The target is an AraC family transcriptional regulator from Pseudomonas.

Target sequence: MAHASLIAVSTPVTPTAKTTGGLSPWREKLVKKMILDGLSETLEITRLAEACALSRSHFSRAFKRSTGQSPQAWIRAQRIARAKHLMQSTDLTLTQISLECGFCDQAHFCHLFTHSAGISPFAWRSRVQRAQPYALGAG

Starting binder: SDDVSFMSDFFEEFKNSDDAEEALRLFKRLYRYFIRRARSSEEAREIRRVFREYERLFLRLIRRQRRRRRRRRRRR

This is the structural model for those sequences.
Amino acid sequence: MAHASLIAVSTPVTPTAKTTGGLSPWREKLVKKMILDGLSETLEITRLAEACALSRSHFSRAFKRSTGQSPQAWIRAQRIARAKHLMQSTDLTLTQISLECGFCDQAHFCHLFTHSAGISPFAWRSRVQRAQPYALGAG
Amino acid sequence: SDDVSFMSDFFEEFKNSDDAEEALRLFKRLYRYFIRRARSSEEAREIRRVFREYERLFLRLIRRQRRRRRRRRRRR
């Protein structure tokens, strides 16, 4: 459906059914905002789909077409990215970080993090802290 | 103001839509999501105020599109 590629404001066409491609730009922007705003909470795919006026199955297909990942995989990636940020920028424990990022518990966090990063969260944090300057010892 | 900025962006993207009625339906869904998540009465009031402003603009677009459709049908 190349010629009906946009439900954009600047395209004067009868609205193309949301099923012909990925998410429209505003739907993609909205759902990414909803996910990032709610990472520490339970994110229900049905509620994301409802915000886009799409069924759950249609939303999941369109999201994957737009982003290359299922909504569940994309959410996990964002949670891992936030966890990395918190490990670098705070003194929060891994237990605290797992809760702040919306993981069920630390064991679940460690499992998913290790699959994503290739090493445990503890090892990863140690590696990045060694690579950063300290207040003392920087000469 | 982040939710307010998002509503403004939505209007800018859809002000030239061929189907302003569908655009308004989607905008109402967006509004319901933001109002449910408002963290204070002040934030909710601002979201409602901004929503009402853009709703009026969409209603004007809808009336304009209906007039164009009626003129095209009569010329047939």

All structures and effects on binding described here are computed by a model, and none is measured.

What happens when the binder takes the change Arg29Asn in its second helix? The design ranks higher and becomes the running best. The starting binder cannot be placed on the target with confidence, whereas Asn29 now hydrogen-bonds to the backbone of target Glu50 and Ala51 and rests against Ala51. A short amide probably suits this exposed backbone better than a long, charged arginine.

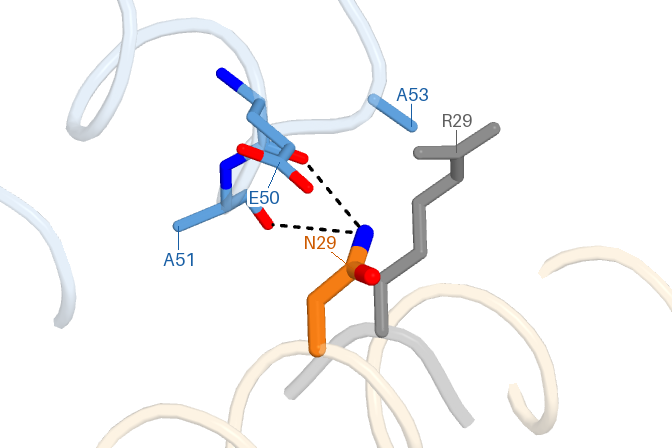
Arg29Asn, with the old side chain in gray, the new one in orange, and target Glu50, Ala51 and Ala53 in blue. Throughout, dashed lines are the polar contacts of just the one model drawn; the text counts only contacts that most of the models share.

How do Asp3Asn and Phe14Ala, both in the first helix, fare together? They bring a predicted gain, and both are kept. Binder position 3 trades a salt bridge with target Lys33 for a hydrogen bond, and the small Ala14 still touches target Trp26. The binder shifts, so that its Ala23 meets Trp26 and its Glu13 pairs with target Lys29, while its Phe6 leaves target Leu30. Less bulk may let it settle around the tryptophan, but neither change is tested alone.

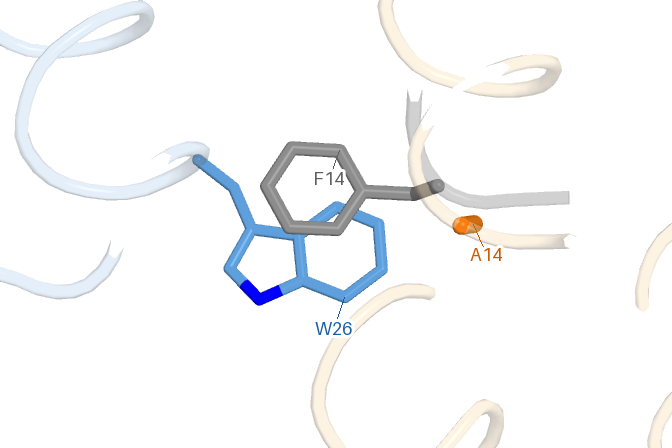
Phe14Ala beside target Trp26, with the old binder laid onto the new pose.

What about Asp19Glu, in the loop between those helices? This step ranks better and is carried forward. Asp19 has no lasting contact with the target, but Glu19, with the same charge and one more carbon, lies against target Trp26, which suggests that reach matters. Binder Leu26 also picks up target Leu30, although binder Glu13 and Ala14 leave Trp26 and the salt bridge to target Lys29 goes.

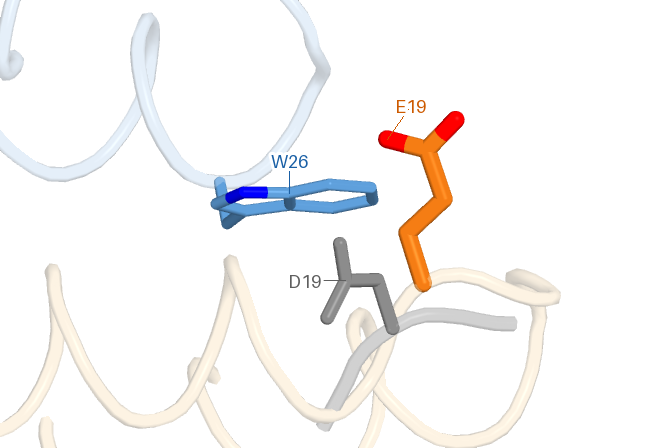
Asp19Glu next to target Trp26.

Where does Glu22Leu, in the second helix, leave the design? It ranks far lower, so Glu22 stays. The glutamate lies along target Arg27 and forms a salt bridge with it, while leucine only grazes target Ser24 and Arg27. Losing that charge pair is the likely cost, and a renewed bridge from binder Glu13 to target Lys29 does not make up for it.

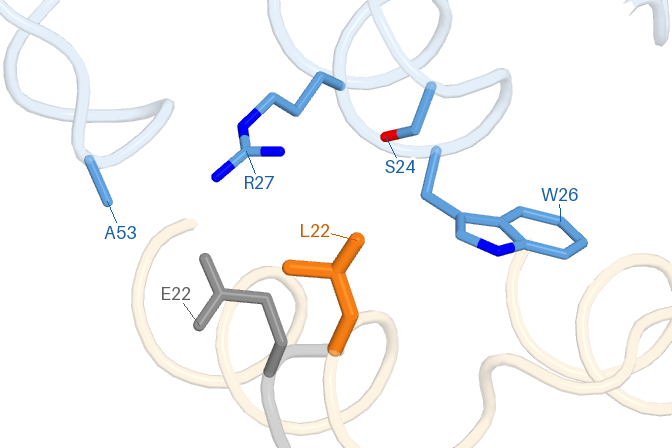
Glu22Leu among target Ser24, Trp26, Arg27 and Ala53.

What does Phe10Ala do in the first helix? It causes a large predicted loss and is dropped. Phe10 sits against target Trp26, and with alanine there the model finds no reliable placement for the binder. The contact between these aromatic side chains appears to be an anchor that a methyl group cannot replace.

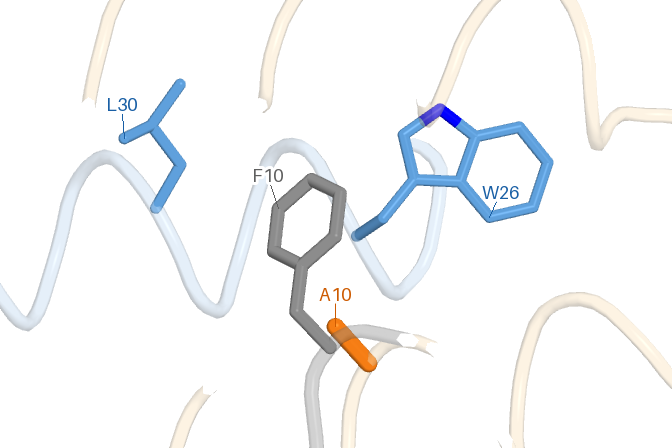
Phe10Ala near target Trp26 and Leu30, with the variant laid onto the earlier pose.

And if Phe6Lys in the first helix comes with Phe34Thr in the second? The pair ranks far worse and is set aside. In the running best, Phe6 leans on target Lys29 and Lys33, and Phe34 on Lys33; the variant's position on the target is uncertain. The rings probably cover the lysines' hydrocarbon stems, where an added positive charge could be repelled, though either change might be responsible.

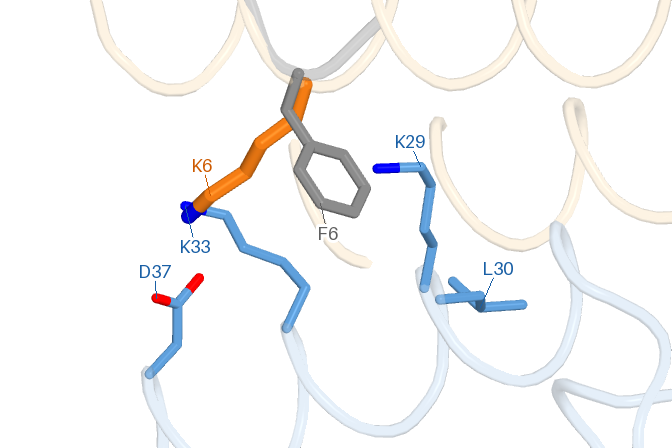
Phe6Lys overlaid on the earlier pose, with target Lys29, Leu30, Lys33 and Asp37.

How does the design respond to Glu13His in the first helix plus Leu26Ala in the second? It ranks lower, and neither is kept. Leu26 touches target Trp26, Arg27, Leu30 and Cys52, but alanine reaches only the tryptophan. His13 keeps the contact with target Lys29 and adds Trp26. Among other rearrangements, binder Asp9 gains a salt bridge to Lys29 and binder Glu22 loses its bridge to Arg27. Thinner packing at position 26 is a plausible cause, but the histidine may contribute.

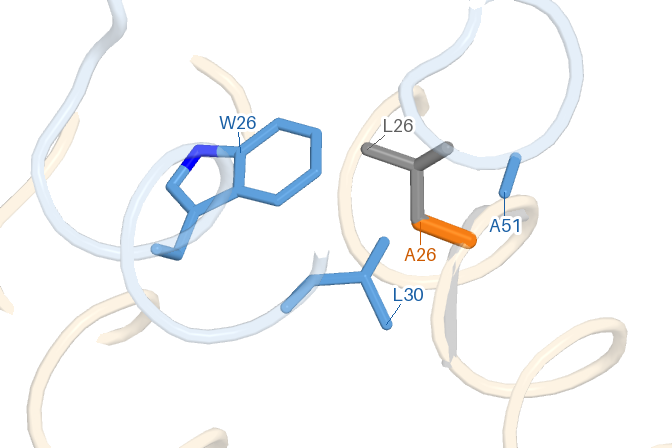
Leu26Ala with target Trp26, Leu30 and Ala51, the old binder superposed on the new pose.

What comes of Glu13Ala on its own? The result is a predicted loss, and the running best stands. Alanine still touches target Lys29, but binder Leu26 slips off target Leu30. A negative charge near the lysine may help, even though the running best has no steady salt bridge there.

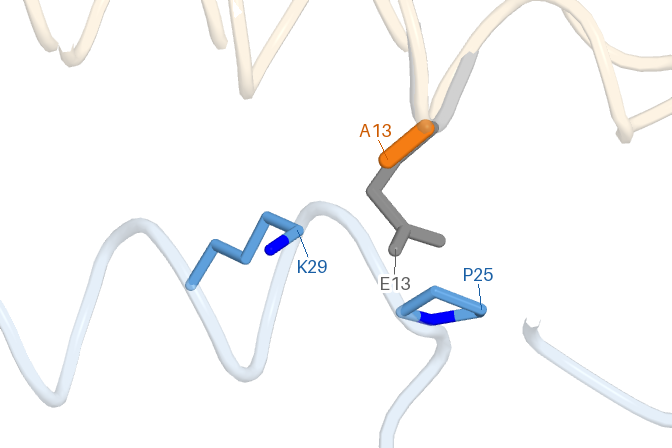
Glu13Ala beside target Pro25 and Lys29, with the old binder laid onto the new pose.

How does Arg37Tyr, farther along the second helix, compare? It ranks far lower and is discarded. Arg37 rests on target Asp37, hydrogen-bonds to its backbone and forms a salt bridge with target Glu41. Tyrosine gives all this up and merely brushes target Arg47. This acidic patch seems to call for a flexible, positive side chain.

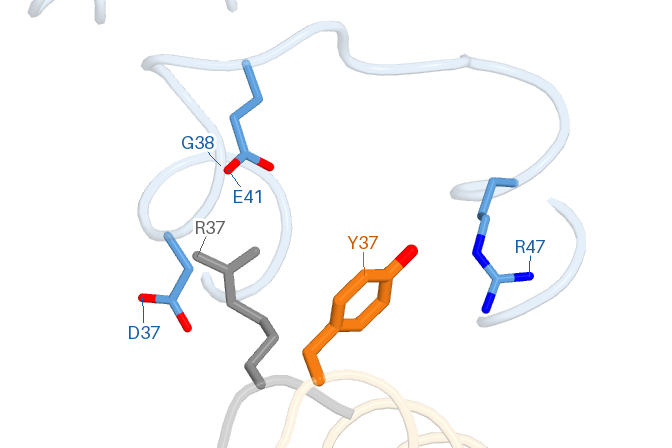
Arg37Tyr with target Asp37, Gly38, Glu41 and Arg47.

What is the effect of Phe11Leu in the first helix? There is a large predicted loss, so Phe11 remains. Neither side chain keeps in touch with the target, and the contacts do not explain the result. The ring might support the binder's own fold.

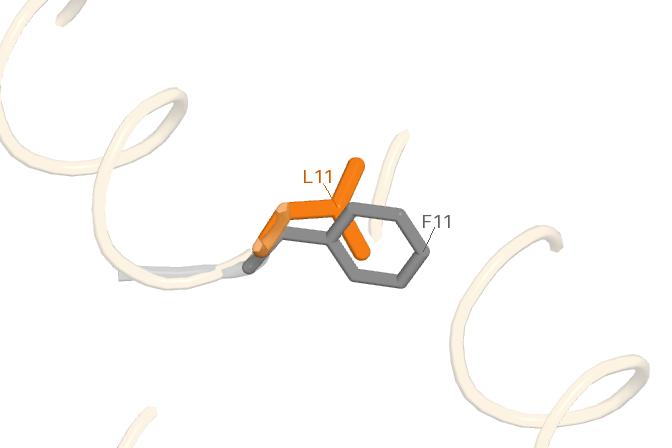
Phe11Leu, with the old binder laid onto the new pose and no target residue near enough to draw.

Which way does Ala23Thr, in the second helix, move the design? It ranks far worse and is not retained. Ala23 fits against target Trp26, whereas threonine makes no stable contact. Binder Ser17 and Glu19 also lose the tryptophan, and binder Leu26 loses target Leu30. The space is probably too tight for a branched, polar side chain.

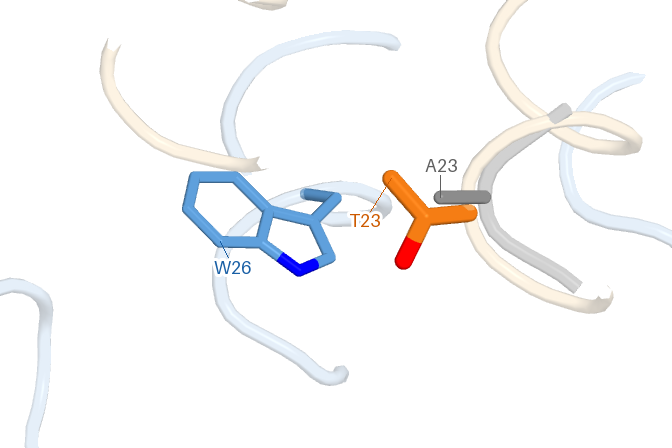
Ala23Thr by target Trp26, the old binder superposed on the new pose.

What if Glu13Asp is combined with Phe34Trp? The predicted loss is large, and both are left behind. Asp13 forms a salt bridge with target Lys29 and touches target Trp26. Trp34 keeps the phenylalanine's contact with target Lys33 and adds a hydrogen bond to target Asp37, while binder Leu30 also reaches Lys33. These contacts look favorable and leave the outcome unexplained.

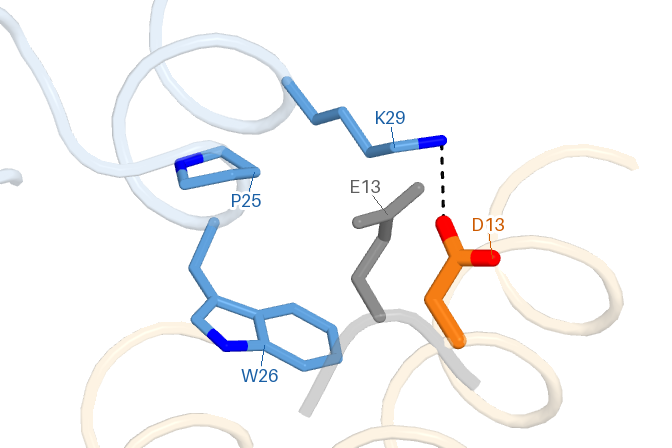
Glu13Asp near target Pro25, Trp26 and Lys29.

And Glu13Lys together with Glu19Gln? This design ranks far lower, leaving the running best unchanged. Lys13 touches target Trp26 as well as Lys29, placing like charges close together. Gln19 hardly reaches the tryptophan that Glu19 lies against, and binder Leu26 parts from target Leu30. Repulsion and a looser loop could both contribute, and this step cannot separate them.

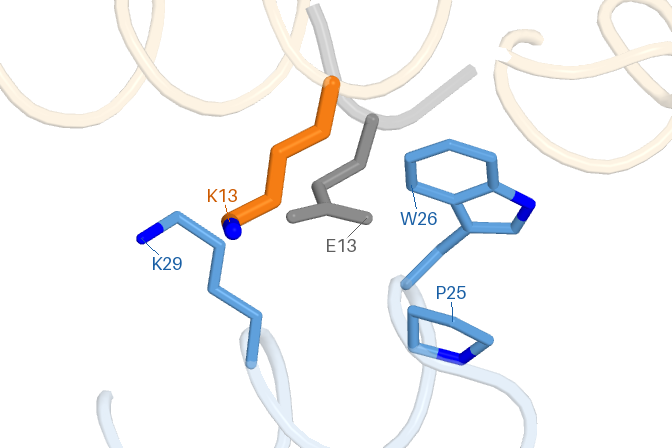
Glu13Lys near target Pro25, Trp26 and Lys29.

What does Ser17Glu bring to the loop? It brings a predicted loss, so the serine stays. Both side chains touch target Trp26, and the variant even restores binder Ala14's contact with that ring and binder Glu13's salt bridge to target Lys29. The contacts offer no clear reason for the drop.

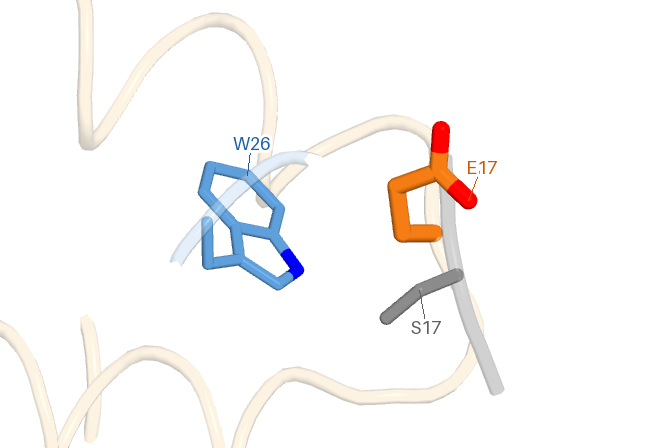
Ser17Glu alongside target Trp26.

What follows from Phe6Leu in the first helix with Leu26Asp in the second? The design ranks far worse, and neither change is kept. In the running best, Phe6 lies on target Lys29 and Lys33, and Leu26 nestles among target Trp26, Arg27, Leu30 and Cys52. The variant cannot be placed reliably. Burying a charge in that largely hydrophobic patch is probably costly, though losing the ring at position 6 may matter too.

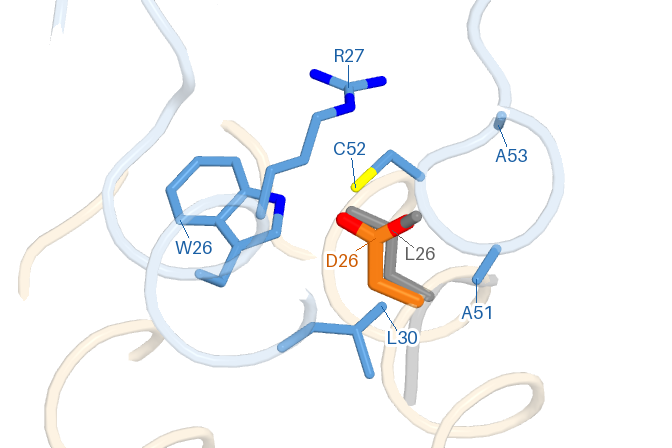
Leu26Asp overlaid on the earlier pose, with target Trp26, Arg27, Leu30 and Cys52.

How does Leu26Val play out in the second helix? It ranks higher and joins the running best. Valine keeps target Trp26, Arg27 and Cys52 while giving up target Leu30. Binder Glu22 now touches Trp26, binder Asp9 meets target Lys29, and binder Asn29 regains a hydrogen bond to the backbone of target Glu50, though binder Ser17 leaves the tryptophan. A compact hydrophobic side chain may let its neighbors approach while filling more space than alanine.

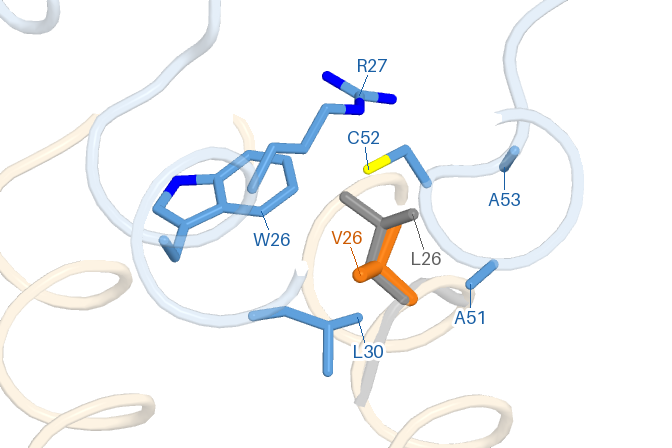
Leu26Val among target Trp26, Arg27, Leu30 and Cys52, with the old binder laid onto the new pose.

What about Asn16Lys in the first helix along with Ile47Tyr in the third? Together they give a predicted gain and are carried forward. Neither position has a lasting contact with the target, before or after. Elsewhere, binder Asn3 recovers its hydrogen bond to target Lys33, binder Asp9 leaves target Lys29, and binder Tyr33 loses a hydrogen bond to target Asp37. These shifts do not clearly explain the gain, which may act through the binder's fold and cannot be assigned to either change.

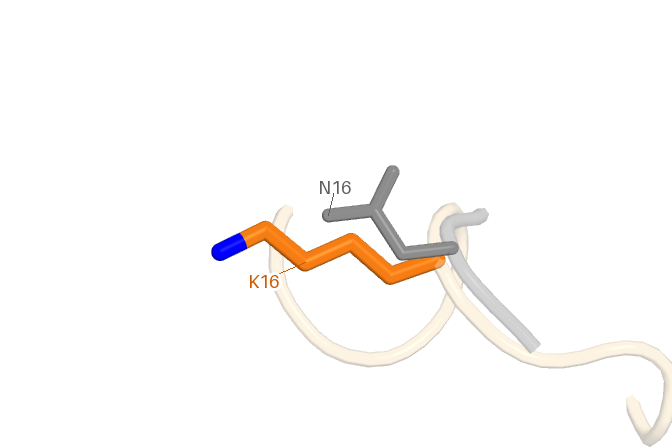
Asn16Lys, with no target residue close enough to draw.

The best design overall ranks far higher than the start and has a confidently predicted interface. It carries Asp3Asn, Phe14Ala, Asn16Lys, Asp19Glu, Leu26Val, Arg29Asn and Ile47Tyr.

Final binder: SDNVSFMSDFFEEAKKSDEAEEALRVFKNLYRYFIRRARSSEEAREYRRVFREYERLFLRLIRRQRRRRRRRRRRR

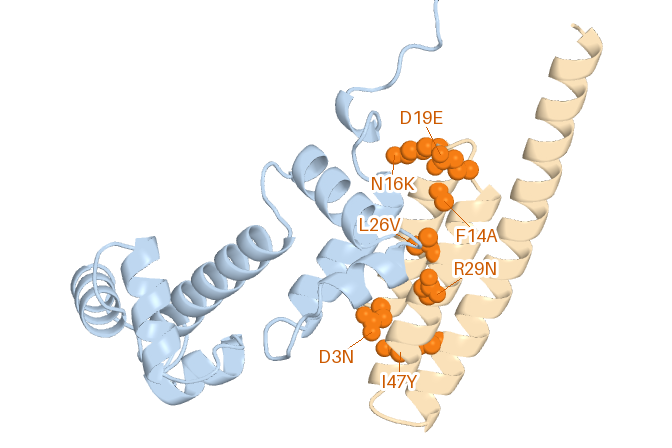
The final complex, with the target in pale blue, the binder in pale orange and the side chains that differ from the start as orange spheres.

So what does this target want from a binder? The predictions favor a close fit around target Trp26, built from an aromatic ring at binder position 10, a small alanine at 23, a compact hydrophobic side chain at 26 and glutamate's reach at 19, with Glu13 and Ala14 alongside. Around that center, they favor a glutamate at 22 for target Arg27, a short amide at 29 for the backbone of target Glu50 and Ala51, and an arginine at 37 for target Asp37 and Glu41. Binder Phe6 and Phe34 cover the target's lysines, though neither is tested alone.

The predictions disfavor breaking those salt bridges, stripping position 10 to alanine, crowding position 23 or replacing Glu13, and probably also burying a charge at 26. They also favor keeping binder Phe11, which has no steady target contact, and extra contacts alone do not ensure that a design ranks higher.